# Side-chain recognition between a minibinder and a bacterial EthD domain

A site made of a β-strand edge and neighbouring helices poses a mixed chemical problem: backbone groups need hydrogen-bond partners, nonpolar side chains need cover, and polar ones must be paired or left in water. Here such a site, on a bacterial EthD domain-containing protein, was the target for a ranked series of variants of a 73-residue minibinder. All structures and binding outcomes came from computational prediction, not measurement.

Target sequence: MYVFTCLYHHPEDPQAFDDHFFAVHAPLARKVVELGLRSATATKLDPNPDGSPPPFHVKVDIVADSAEALQAAMNTPEGQAAQADMANFAGAGFVLFTGEVVDEIRPEFPRGT

Starting binder: SNVNMQVEFSAGQFELVQQLFNLFGFYERLLRQIKERAEREGFSPEELRRRIQALDAIFARKIAELQEEADRQ

Structure prediction before any mutation:
Amino acid sequence: MYVFTCLYHHPEDPQAFDDHFFAVHAPLARKVVELGLRSATATKLDPNPDGSPPPFHVKVDIVADSAEALQAAMNTPEGQAAQADMANFAGAGFVLFTGEVVDEIRPEFPRGT
Amino acid sequence: SNVNMQVEFSAGQFELVQQLFNLFGFYERLLRQIKERAEREGFSPEELRRRIQALDAIFARKIAELQEEADRQ
Repeated sequence: MYVFTCLYHHPEDPQAFDDHFFAVHAPLARKVVELGLRSATATKLDPNPDGSPPPFHVKVDIVADSAEALQAAMNTPEGQAAQADMANFAGAGFVLFTGEVVDEIRPEFPRGT
Repeated sequence: SNVNMQVEFSAGQFELVQQLFNLFGFYERLLRQIKERAEREGFSPEELRRRIQALDAIFARKIAELQEEADRQ
């Protein structure tokens, strides 16, 4: 199981980033996830203790069964459209990286079911 | 794997982003082929490690080249 991470640098206009990201980019990302990815999560990072902007504005984590499953989804028209849309809100740039899930620790029994 | 496929991009570099996704898939396929051959042919632990290290070195260079191209644009 593979995790793909996108770290968006802090934008010049955080509100414009958020407006486009959640209204436009997230619906495009949903179409890509429906092609066989497990999930996509966007996390807004907390400010530093002194109130300054965090090192990154938003962290996206995409979970896939394999790096090949991720590659296949990203090579579709839907994947290409989501990648192209990044030019509309990610003007400060971003970092992409991936890793394999090598361990997972969960409660032995489900809670609240 | 020990290969860090990390690249810094600017907005509008989606063709280079696509190349990074292609590298993800290629690496996993080649790594799987090495492991399957190792099981079939009974590679020693040292021979398996040597082949994986050679693959890692090739992909580390490909990632560095992709970062250099991203920086030029």

The binder's strand paired with the target backbone at F94 and L96, while its first helix lay across the target's sheet and helices. Each candidate was compared with its parent, the best design up to that point.

## R32->K

Replacing the binder's helical R32 with lysine left predicted binding essentially unchanged. Arginine had formed a salt bridge with target E68, whereas lysine, despite its equal charge, found no lasting partner. The bridge therefore appeared to contribute little, and the parent was retained.

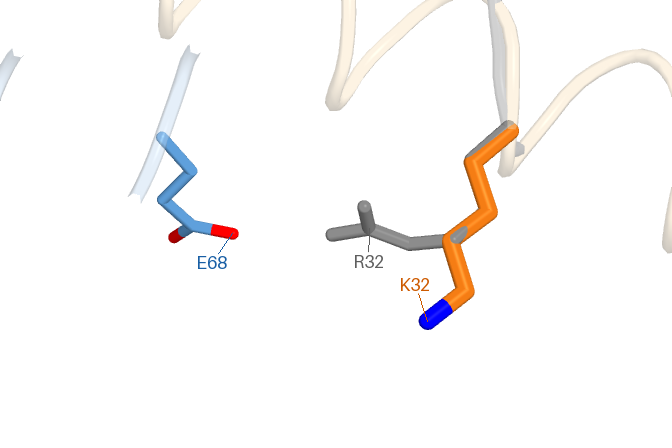
R32->K beside target E68, with the old side chain gray, the new one orange and the target residue blue. Throughout, dashed lines are the polar contacts of just the one model drawn; the discussion ignores those that don't recur across predictions.

## F24->V

Predicted binding improved with F24->V in the binder helix. Phenylalanine had rested against target F4 and T98; valine kept T98 and exchanged F4 for Y2 and A67. Binder M5 also gained a backbone hydrogen bond to T98, suggesting that the smaller side chain let the chains settle together more comfortably. This candidate became the parent.

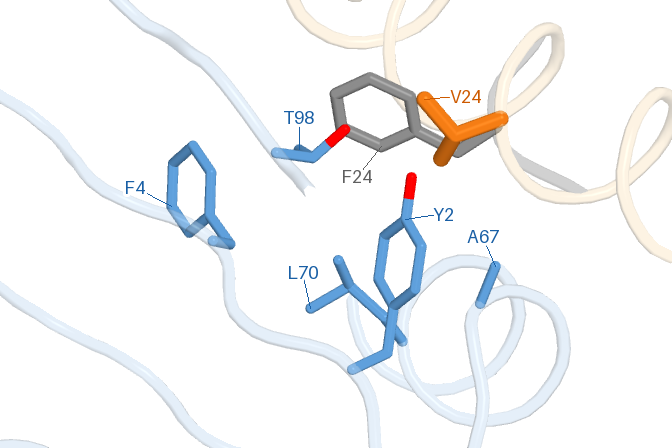
F24->V among target Y2, F4, A67, L70 and T98.

## F9->Y

The strand substitution F9->Y reduced predicted binding and was not kept. Both rings contacted target F94 and L96, and the backbone bond to F94 survived. However, binder F14 moved from target Q83 and A84 toward M86, A87 and A90, and binder N22 lost its hydrogen bond to N75. Accommodating the added hydroxyl may have displaced the helix.

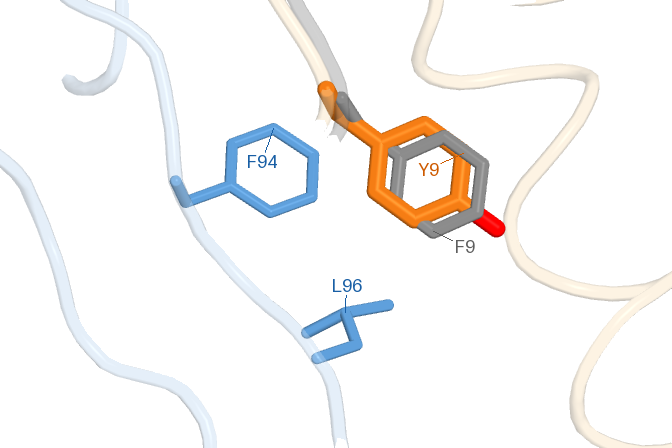
F9->Y beside target F94 and L96.

## V7->M and E8->F

Together, V7->M and E8->F in the binder strand greatly reduced predicted binding. In the parent, V7 had paired with the backbone of target L96, and E8 had hydrogen-bonded to target H9, as a phenylalanine side chain could not. The candidate could not be placed reliably on the target, so no new contacts explained the loss. Neither substitution was kept.

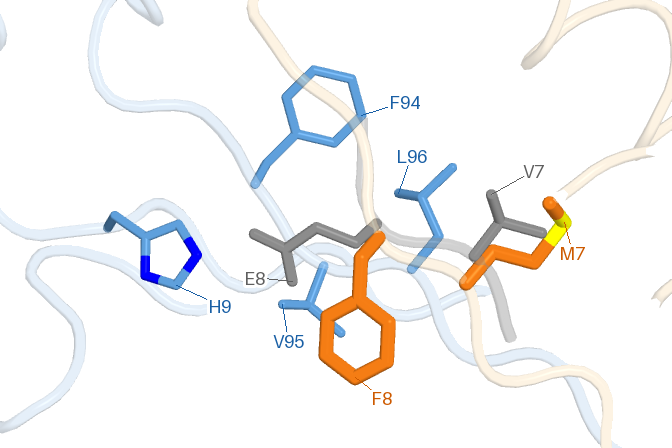
V7->M and E8->F with target H9, F94, V95 and L96.

## L20->W

Introducing L20->W into the binder helix improved predicted binding. Leucine had reached only target L96, while the broad indole spread over F4, L96, F97 and T98. Binder F14 and R29 also gained contacts with target Q80 and E68, respectively. Fuller coverage of the sheet apparently outweighed the loss of binder M5's backbone bond to T98, and W20 was carried forward.

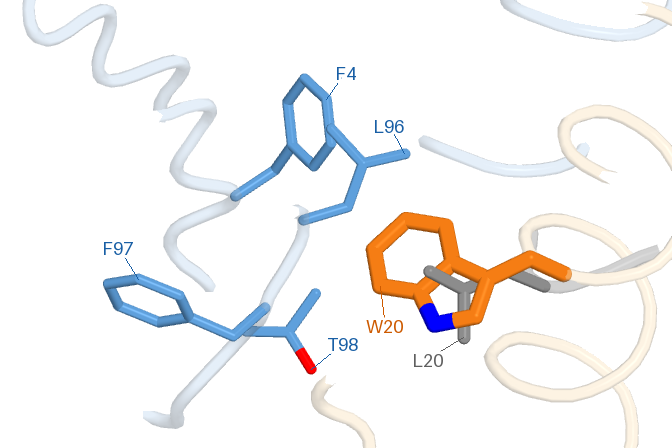
L20->W against target F4, L96, F97 and T98.

## Q6->V and F21->M

The candidate combining Q6->V in a binder loop with F21->M in the helix showed sharply reduced predicted binding and was set aside. Valine kept glutamine's contact with target F97 but lost V95. Methionine retained target F4, L70 and M74, trading Q83 for Q71, and binder V17 and Q18 also lost contacts with Q83. Either substitution could have contributed.

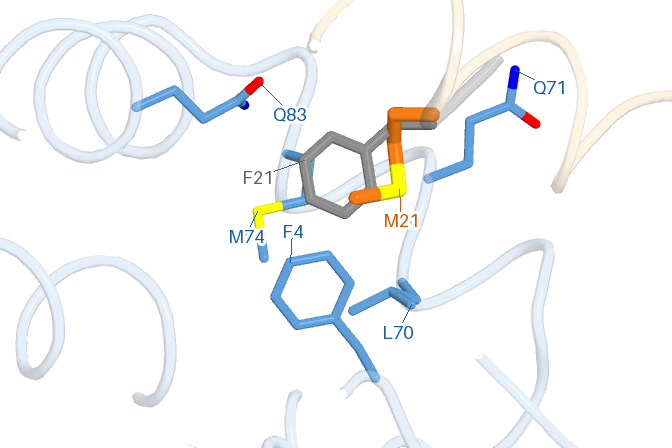
F21->M among target F4, L70, Q71, M74 and Q83.

## F14->A and E28->G

With F14->A and E28->G, both in the binder helix, predicted binding improved. Alanine kept the contact with target Q83 and gave up Q80. Glutamate had lain against target S66 and A67 and hydrogen-bonded to the backbone of A67 and E68, but close to E68's negative charge; glycine only grazed this surface.

Relief of that repulsion was a plausible explanation, although neither substitution was tested alone. Both joined W20 and V24 in the new parent.

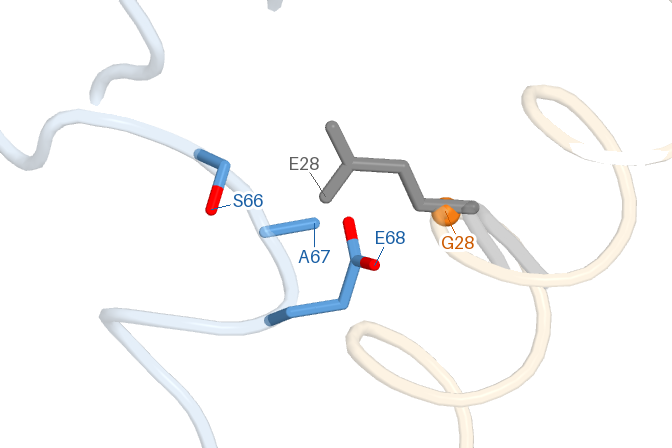
E28->G beside target S66, A67 and E68.

## V7->M and F21->L

A large reduction in predicted binding followed V7->M in the strand and F21->L in the helix. Methionine preserved the backbone bond to target L96. Leucine held target F4 and M74 but lost L70 and Q83, while binder Q18 and N22 lost hydrogen bonds to N75. Poorer filling of the phenylalanine's pocket may have accounted for part of the loss. The parent stood.

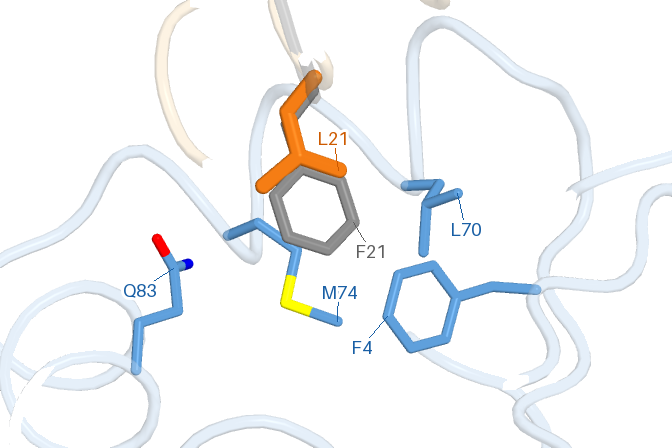
F21->L among target F4, L70, M74 and Q83.

## N22->T

Predicted binding was about the same after N22->T in the binder helix. Asparagine had hydrogen-bonded to target Q71 and N75; the shorter threonine reached only N75. Nearby, binder Q18 shifted some of its bonding from target Q83 toward M74 and N75, hinting at an adaptable polar network. The parent kept N22.

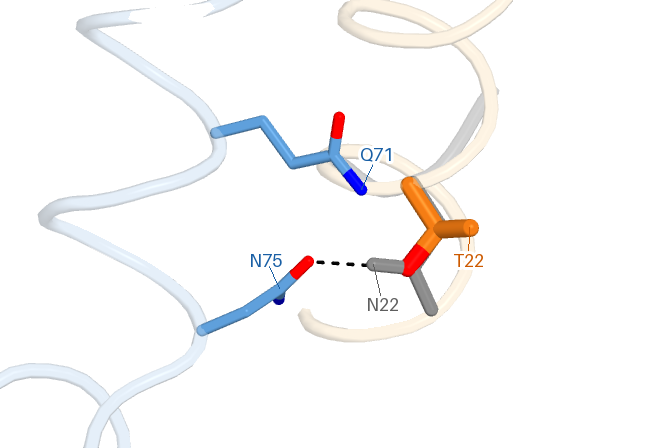
N22->T beside target Q71 and N75.

## R29->K

The helical substitution R29->K made no appreciable difference to predicted binding and was not adopted. Lysine leaned against target E68 as arginine had, so either long, positively charged side chain seemed adequate beside this acid.

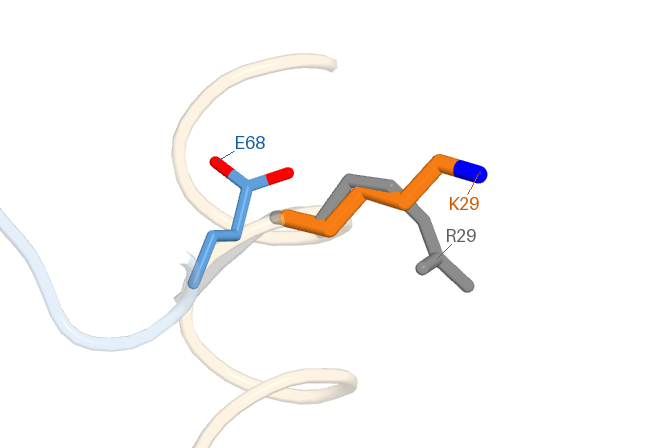
R29->K beside target E68.

## W20->L

Returning to leucine in the helix, W20->L, reduced predicted binding. Contacts with target F4, F97 and T98 disappeared, leaving L96, and the recovered backbone bond between binder M5 and target T98 evidently did not compensate. The reversal supported the value of a broad ring over the sheet, and W20 stayed.

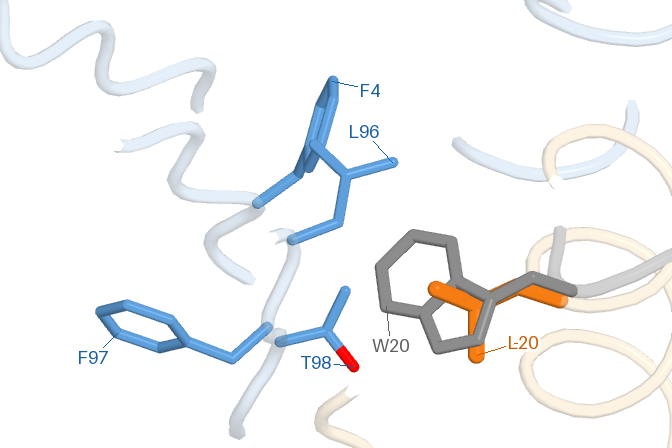
W20->L against target F4, L96, F97 and T98.

## F21->M

On its own, F21->M reduced predicted binding, so the parent was retained. Methionine again touched target F4, L70, Q71 and M74 without reaching Q83, and binder A14 and Q18 lost contacts with Q83 too. A flexible chain seemed to seat the helix less well than a rigid ring. The larger loss alongside Q6->V suggested an added cost from that substitution, though the parents differed.

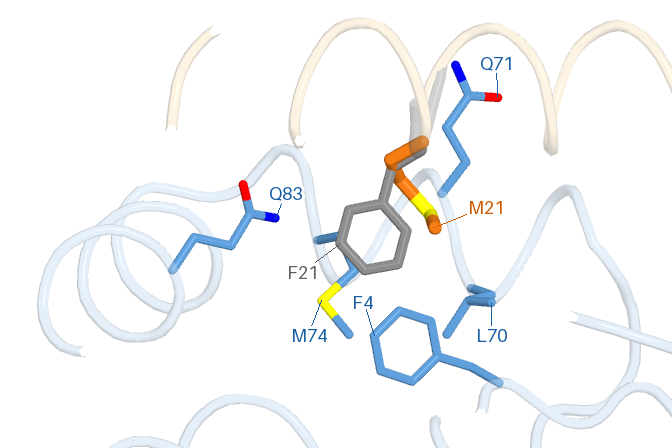
F21->M with target F4, L70, Q71, M74 and Q83.

## M5->L

In the loop before the binder strand, M5->L left predicted binding effectively unchanged. Methionine had only brushed target L96 and T98, and leucine made similarly faint contact with these and Y2. Binder V24 lost its contact with target A67 at no evident cost. Position 5 appeared peripheral, and methionine remained.

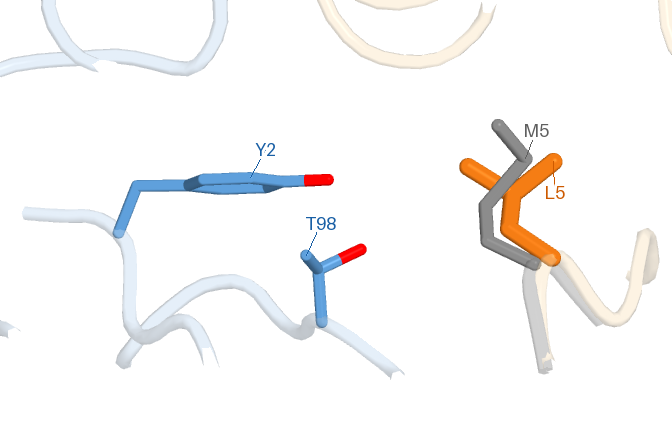
M5->L near target Y2 and T98.

## F21->L and R32->T

Predicted binding was reduced by the helical pair F21->L and R32->T, which was not kept. Of phenylalanine's target partners, leucine retained only M74, and threonine could not replace arginine's salt bridge to E68. Since R32->K had lost that bridge harmlessly, position 21 was the likelier cause. The steeper fall when F21->L accompanied V7->M also cast suspicion on methionine at position 7.

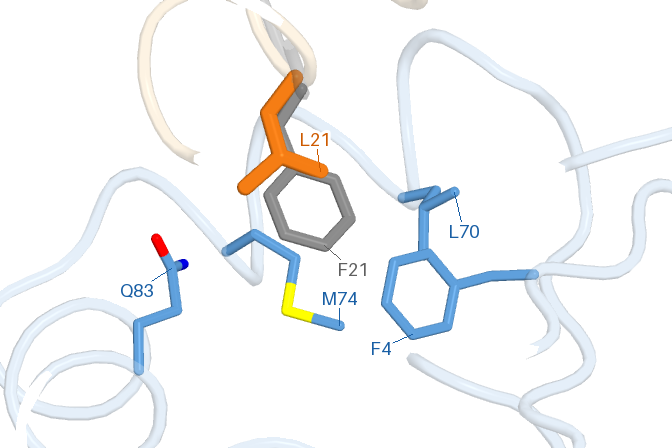
F21->L with target F4, L70, M74 and Q83.

## F26->E

The helical F26->E candidate roughly matched its parent in predicted binding. Both side chains merely skirted target Q71, which probably explained why exchanging an aromatic ring for a charge mattered so little. The parent kept F26.

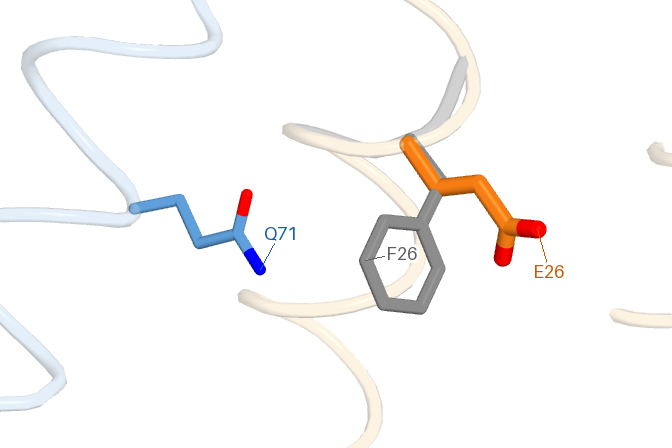
F26->E near target Q71.

## V17->G and F21->Y

Combining V17->G and F21->Y in the helix greatly reduced predicted binding. Valine had fitted against target Q83, F94 and L96, whereas glycine scarcely reached Q83. Tyrosine kept phenylalanine's partners, and binder V7 and A11 gained contacts with target L96 and A87, respectively. A cavity at position 17, a less stable helix or a poorly accommodated hydroxyl could each have contributed. Neither substitution was kept.

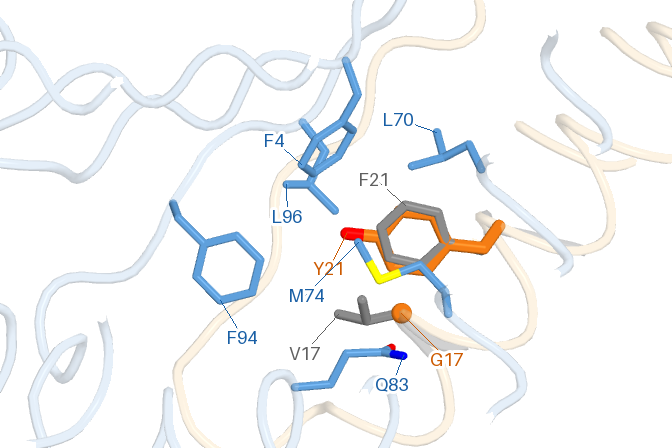
V17->G and F21->Y among target F4, L70, M74, Q83, F94 and L96.

## The final design: F14->A, L20->W, F24->V and E28->G

The best design carried these four substitutions. Its interface was confidently modelled, and its predicted binding was greatly improved over the start.

Final binder: SNVNMQVEFSAGQAELVQQWFNLVGFYGRLLRQIKERAEREGFSPEELRRRIQALDAIFARKIAELQEEADRQ

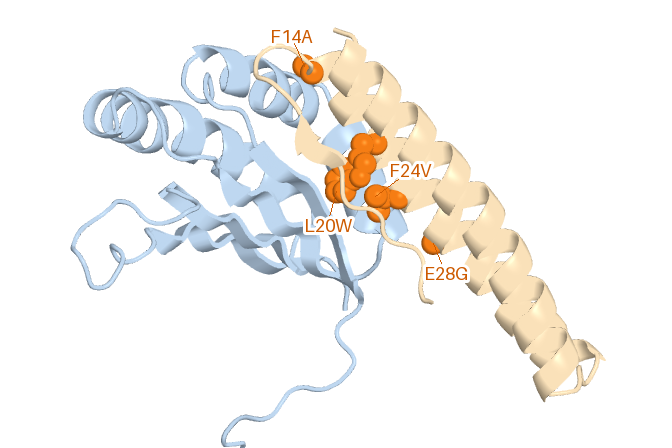
The final complex, with the target pale blue, the binder pale orange and the side chains that differ from the start as orange spheres.

## What the predictions favored

The favored binders paired the backbone of V7 and F9 with target L96 and F94, with E8 bonding to target H9. Their helix supplied a nonpolar core: V17 against F94 and L96, a broad tryptophan at 20 over the sheet, phenylalanine at 21 among F4, L70, M74 and Q83, and a compact valine at 24. Small residues at 14 and 28 were favored as a pair, perhaps because this removed an acid from beside target E68. Binder Q18 and N22 provided polar partners for the target's helical amides, while positions 5, 22, 26, 29 and 32 tolerated the single substitutions tried.

The predictions argued against tyrosine at binder position 9, leucine at 20, methionine at 21 and phenylalanine at 24. Every candidate that replaced F21 had reduced predicted binding, although leucine and tyrosine there, like Q6->V, V7->M, E8->F and V17->G, were tested only in combination.